# Designing a minibinder against a chagasin domain protein

The target is the proteinase inhibitor I42 chagasin domain-containing protein from unclassified Spirochaetota.

Target sequence: MEKTDAIQLKGMTNVTAAIGDEFVYSGVVHGSVGFTMSYQFDGDPAIEMTGETLEYFHPEKMKAGMKGADEATLTWKFKAVAAGKVTVHFIKEYRFKEESRETIKIIVK

Starting binder sequence: NKGSLFSEPEQDFRAFMIHYAARRKLLAGASPEEVLAFLEEQVKYAPPEIQEKLRRKVGQIIKNHMRVKLLRLQ

Predicted structure:
Amino acid sequence: MEKTDAIQLKGMTNVTAAIGDEFVYSGVVHGSVGFTMSYQFDGDPAIEMTGETLEYFHPEKMKAGMKGADEATLTWKFKAVAAGKVTVHFIKEYRFKEESRETIKIIVK
Amino acid sequence: NKGSLFSEPEQDFRAFMIHYAARRKLLAGASPEEVLAFLEEQVKYAPPEIQEKLRRKVGQIIKNHMRVKLLRLQ
Repeated sequence: MEKTDAIQLKGMTNVTAAIGDEFVYSGVVHGSVGFTMSYQFDGDPAIEMTGETLEYFHPEKMKAGMKGADEATLTWKFKAVAAGKVTVHFIKEYRFKEESRETIKIIVK
Repeated sequence: NKGSLFSEPEQDFRAFMIHYAARRKLLAGASPEEVLAFLEEQVKYAPPEIQEKLRRKVGQIIKNHMRVKLLRLQ
């Protein structure tokens, strides 16, 4: 069992990591209602987004084409690729307007 | 000759799917130019204000991705 757990970013404010460390962030989105999520980096290009998954709460309803059934968990994976200081903002939006954000400062050594 | 071709919920869903597709394309190695061409095709019949908002958001997505790509070009 060599695979280490990715660092869960939700709820953190300051994180210290090493090159090669992985991170995850998840949030609920509901595109057909206008609720979306985005992320922004500020500072050094120390972290890259390496993966994205969208997991519908009701995949059967999505397959059936039911309107409004697209509520989902959106998950991003990130990897530390260089030393540096980066700030990441996870932004919840309603119809292109910011509703809230979560800001995490990451130092990669 | 008609106004908007999209209902408001349909515009919301399409906007979400465009953002999702843009990120997926970048993860798969698409260039910024390819992603912007995709965007322009997807929004050409949308209201102008929706086109502008989507261009701004996709531009932000590209900018975030290119920071990492520049590091990799070393």

Every structure and effect on binding here is a computer prediction, not a measurement.

## 1. Positions 8 and 71

Are E to D at position 8 and L to V at position 71 predicted to strengthen or weaken binding? Binder E8, in helix 1, has no steady contact; L71, in helix 3, rests on target P45.

Prediction: They weaken it greatly, leaving no reliable pose. Shorter V may miss P45, but either replacement could be responsible.

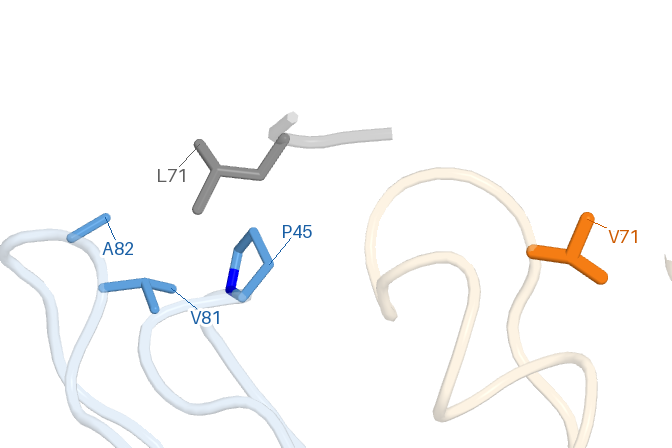
L to V at position 71, overlaid on the parent's pose near target P45 and V81 (old side chain gray, new orange, target blue). These views use one predicted model apiece and draw its polar contacts as dashes; the text goes by what most predictions agree on, which may be fewer bonds.

## 2. Positions 67 and 72

How does a candidate with R to N at position 67 and R to Y at position 72 fare? In helix 3, R67 touches target F41 and P45 and hydrogen-bonds to the G43 and D44 backbone; R72 forms a salt bridge with target E48.

Prediction: Far worse, with no dependable pose. Losing either long, positive side chain may unsettle this end.

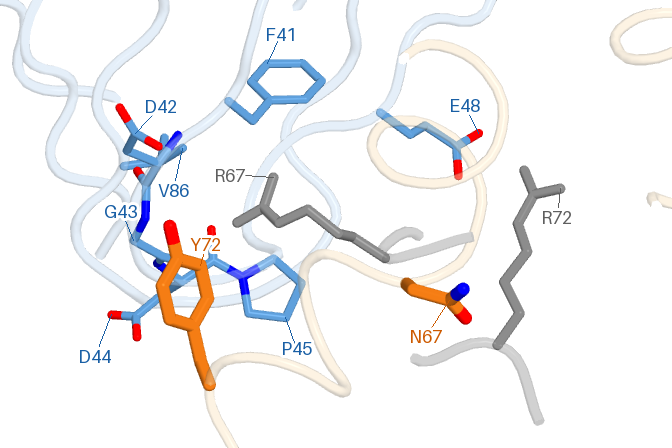
R to N at position 67 and R to Y at position 72, overlaid on the parent's pose near target F41, P45 and E48.

## 3. Position 23

Would R to S at position 23 change binding? R23, in helix 1, touches target M49 and forms a salt bridge with E52.

Prediction: Essentially no, so the parent sequence stays. S23 hydrogen-bonds to target E52, and new contacts with target T36, Q40 and L54 may offset the lost bridge.

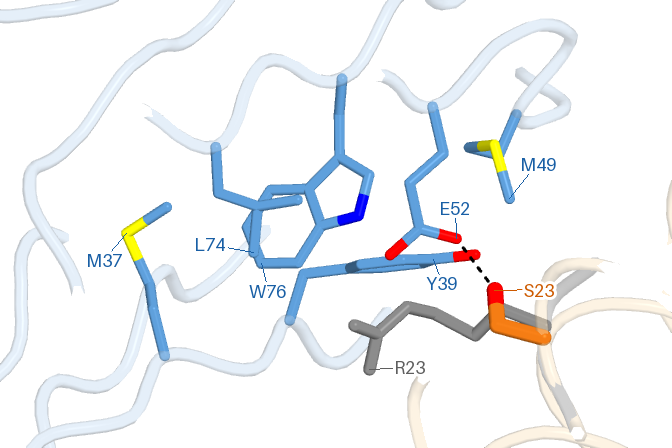
R to S at position 23, near target M49 and E52.

## 4. Position 8

Does E to Y at position 8 strengthen or weaken predicted binding? E8 has no regular target partner.

Prediction: It weakens it greatly, and no convincing pose emerges. The contacts do not explain this, though the negative charge may matter.

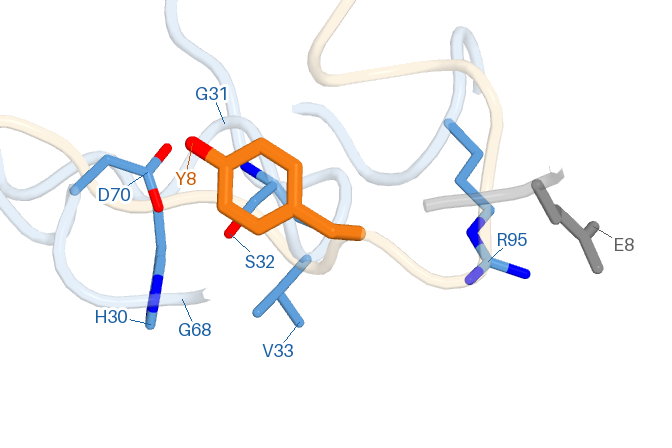
E to Y at position 8, overlaid on the parent's pose near target S32 and R95.

## 5. Position 53

How does Y compare when K changes to Y at position 53? K53, in helix 3, lies against target F96.

Prediction: Far better, giving a new parent sequence. Y53 touches target F96 and E93 and hydrogen-bonds to E93; a ring with a hydroxyl plausibly suits this aromatic and acidic pair. Binder F6 and A15 now meet F96 as L54 and K57 leave it, and K57 bonds to target S38.

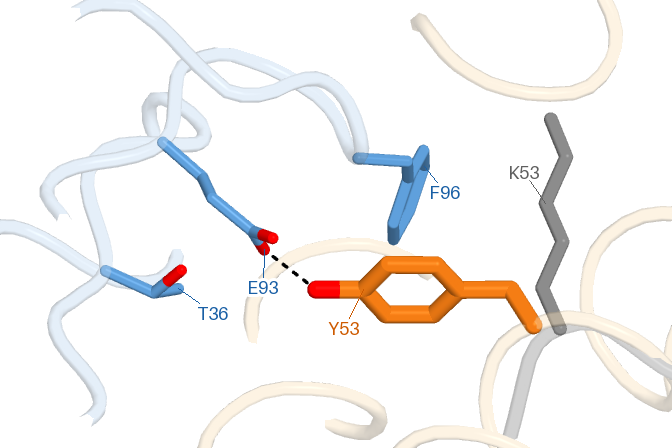
K to Y at position 53, near target E93 and F96.

## 6. Position 50

Would I to V at position 50 alter binding? In the parent sequence, I50 of helix 3 touches target F96.

Prediction: Yes, binding is weaker. V50, one carbon smaller, seems too short to hold F96, and binder K57 loses its bond to target S38.

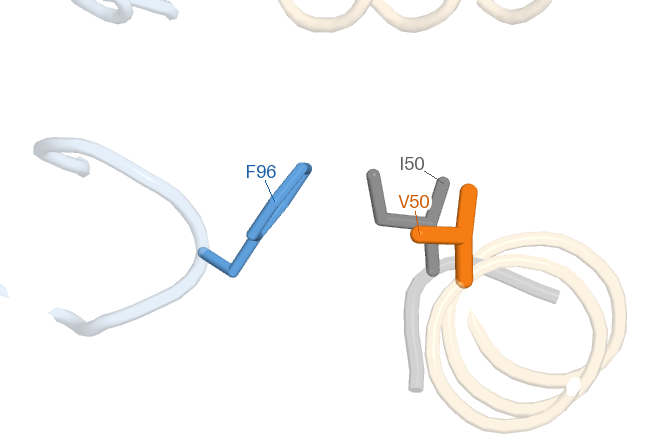
I to V at position 50, near target F96.

## 7. Positions 3 and 12

Should G to A at position 3 and D to N at position 12 strengthen or weaken binding? Loop residue G3 has no steady contact; D12, in helix 1, touches target S32, G34 and F96.

Prediction: They strengthen it, and both enter the parent sequence. A3 stays unengaged, while N12 leaves F96 and hydrogen-bonds to the target's S32 backbone. Binder E8 gains a salt bridge with target R95, though N64 loses bonds to target Q40 and F41. An amide can donate a hydrogen bond where a carboxylate cannot, which may help, but neither replacement is tested alone.

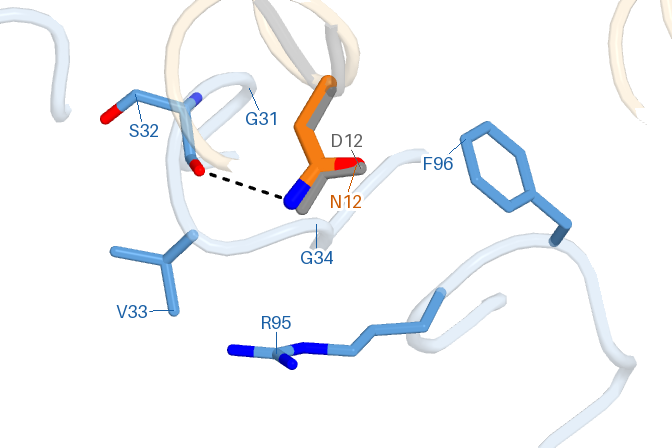
D to N at position 12, near target S32, G34 and R95.

## 8. Positions 60 and 68

How do Q to M at position 60 and V to I at position 68 fare? In helix 3, Q60 hydrogen-bonds to target Q40, and V68 touches target P45, E48 and V81.

Prediction: Worse. M60 touches Q40 without the bond, I68 trades V81 for I47, and binder R67 leaves target P45. Lost polarity or added bulk could be the cause.

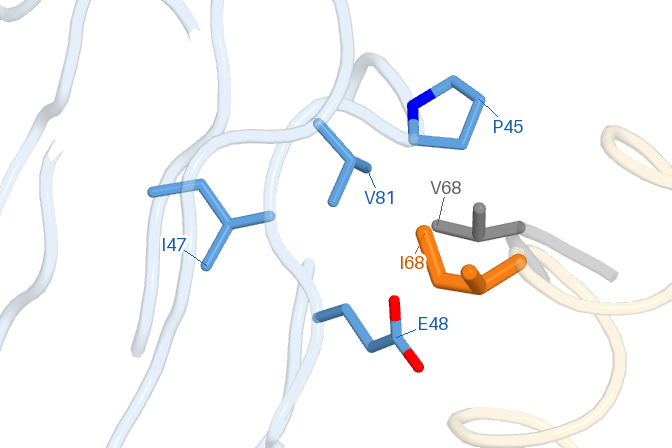
V to I at position 68, near target P45, I47, E48 and V81.

## 9. Positions 8 and 72

Would E to K at position 8 and R to Q at position 72 make a difference? E8 pairs with target R95; R72 now only grazes target E48 and V81.

Prediction: Yes, binding is weaker. K8 has no steady partner, and Q72 just brushes E48. Both replacements give up a charge complementary to the target, a likely cost.

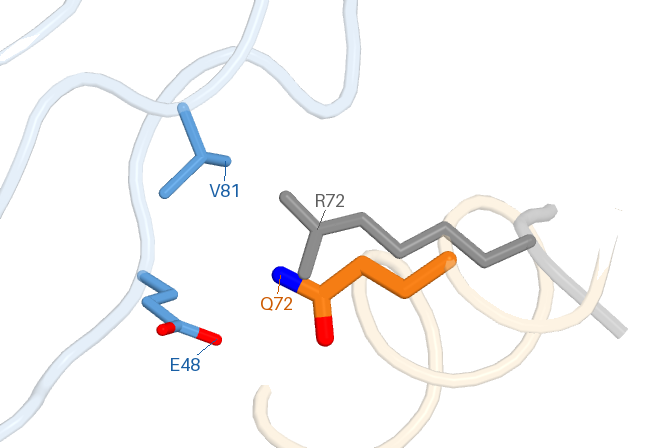
R to Q at position 72, near target E48 and V81.

## 10. Positions 16 and 27

Are F to Y at position 16 and L to W at position 27 expected to strengthen or weaken binding? In helix 1, F16 covers target V29, G31, T36 and L54; L27 meets target M49, T50 and G51.

Prediction: They weaken it sharply, with no trustworthy pose. Either larger side chain might crowd the target.

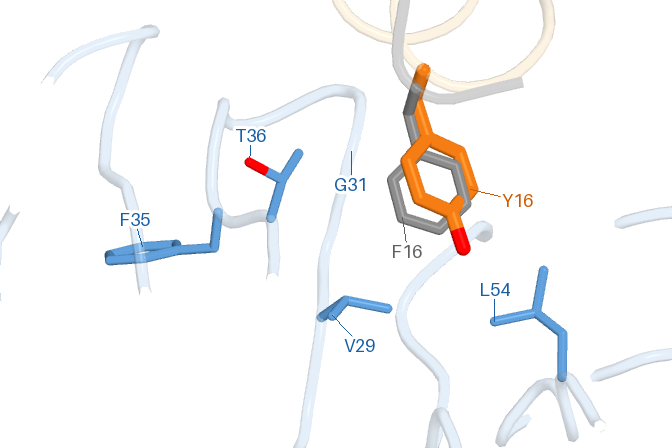
F to Y at position 16, near target V29, T36 and L54.

## 11. Position 24

How does a candidate with R to Q at position 24 fare? R24, in helix 1, scarcely reaches target E52.

Prediction: About equally, so it is not kept. Q24 hydrogen-bonds to E52, including its backbone, and binder P9 meets target S32. Extra contacts need not bring a gain.

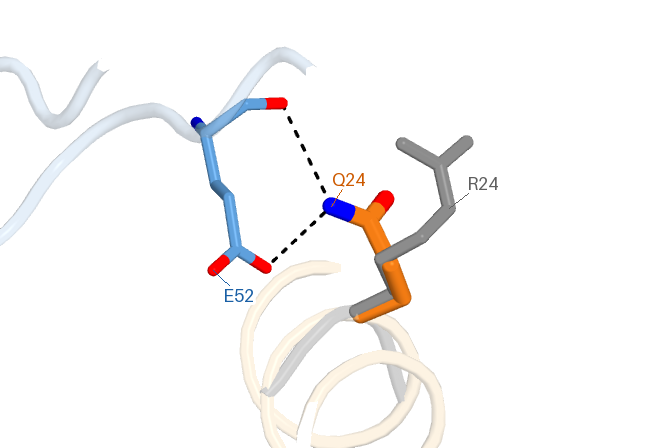
R to Q at position 24, near target E52.

## 12. Position 24

Would R to K at position 24 change binding? The parent sequence's R24 only skims target E52.

Prediction: Essentially no, and R stays. K24 has the same charge and marginal contact, suggesting a tolerant position.

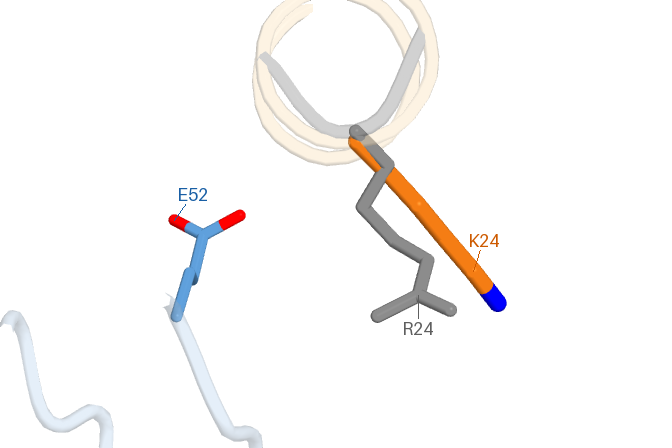
R to K at position 24, near target E52.

## 13. Positions 16 and 20

Do F to L at position 16 and Y to I at position 20 strengthen or weaken predicted binding? F16 touches target V29, G31, T36 and L54; Y20, a helical turn along, touches target E52 and L54.

Prediction: They strengthen it, making a new parent sequence. L16 keeps all but L54, and I20 keeps its partners. Binder F13 gains a backbone hydrogen bond with target G31, and R23 reaches target Y39, while L27 leaves target G51. Together, the smaller side chains may let helix 1 settle closer.

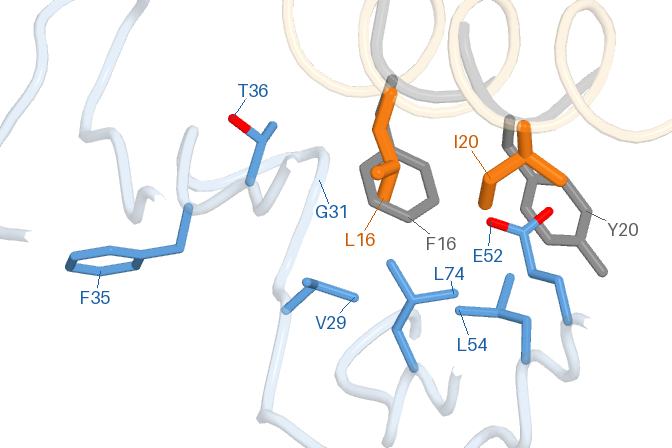
F to L at position 16 and Y to I at position 20, near target V29, T36, E52 and L54.

## 14. Positions 13 and 16

How do F to Y at position 13 and L to I at position 16 fare? In helix 1, F13 bonds to target G31 and touches S32, M62 and D70; L16 touches target V29, G31 and T36.

Prediction: Worse. I16 keeps those partners, but Y13 loses M62, binder N12 loses its S32 bond, and R23 leaves target Y39. The added hydroxyl or the altered branching may shift the helix.

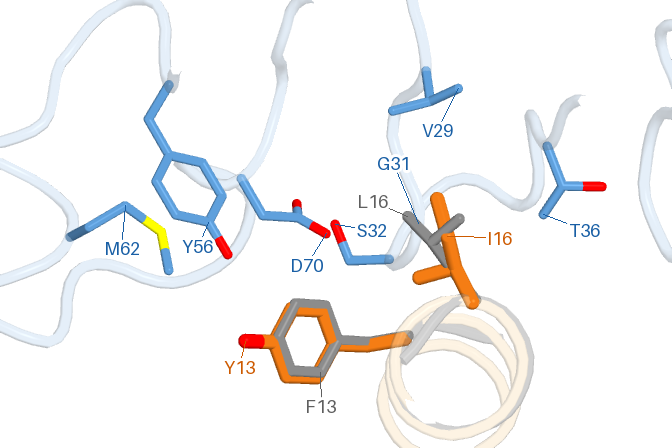
F to Y at position 13 and L to I at position 16, near target V29, G31 and M62.

## 15. Position 49

Would E to D at position 49 affect binding? E49, in helix 3, has no lasting target contact.

Prediction: Essentially no, so E stays. D49 is equally unengaged and keeps the charge, which probably explains the tie.

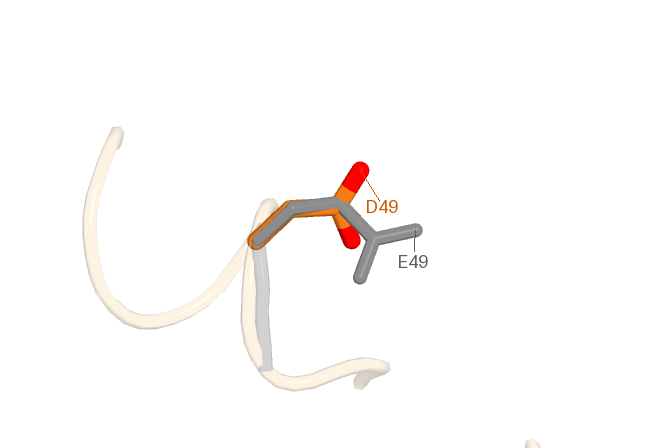
E to D at position 49, with no target residue close enough to draw.

## 16. Positions 16 and 64

Should L to I at position 16 and N to L at position 64 strengthen or weaken binding? L16 meets target V29, G31 and T36. N64, in helix 3, touches target Q40 and hydrogen-bonds to the Y39 and F41 backbone.

Prediction: They weaken it greatly, leaving no credible pose. An L side chain cannot form those bonds, and candidate 14 held a pose with I16, so suspicion falls on position 64, without proof.

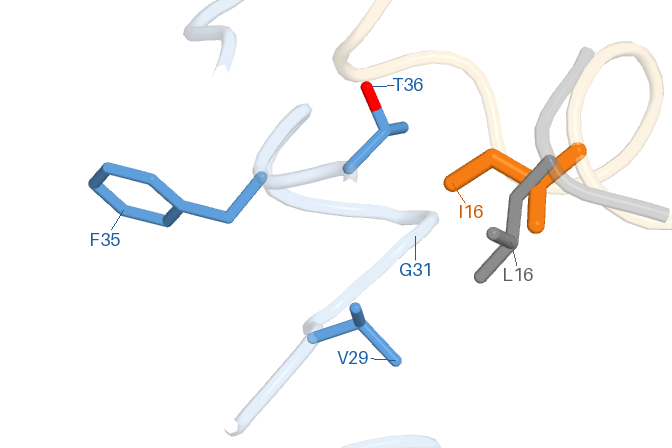
L to I at position 16, overlaid on the parent's pose near target V29, G31 and T36.

## What this target wants

Candidate 13 is the best overall, predicted to bind far better than the start. It carries A3, N12, L16, I20 and Y53.

Final sequence: NKASLFSEPEQNFRALMIHIAARRKLLAGASPEEVLAFLEEQVKYAPPEIQEYLRRKVGQIIKNHMRVKLLRLQ

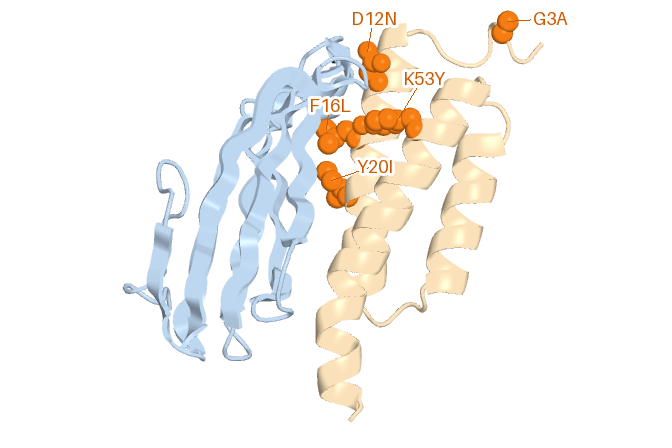
The final complex, with the target pale blue, the binder pale orange and changed side chains as orange spheres.

In helix 3, the predictions favor Y53 against target E93 and F96, the clearest single gain, with I50 long enough to reach F96. They also favor polar N64 and R67 along the backbone from target Y39 to D44, and V68 and L71 at target P45, though these rest on paired replacements.

In helix 1, they favor acidic E8 facing target R95, N12 and F13 beside target G31 and S32, and medium-sized hydrophobic residues at 16 and 20 over target V29, T36 and L54. Binder positions 23, 24 and 49 tolerate the replacements tried.

The predictions argue against replacing E8 or shortening I50 and, less certainly, against enlarging positions 16 and 27 or removing the polar groups at 60, 64 and 67.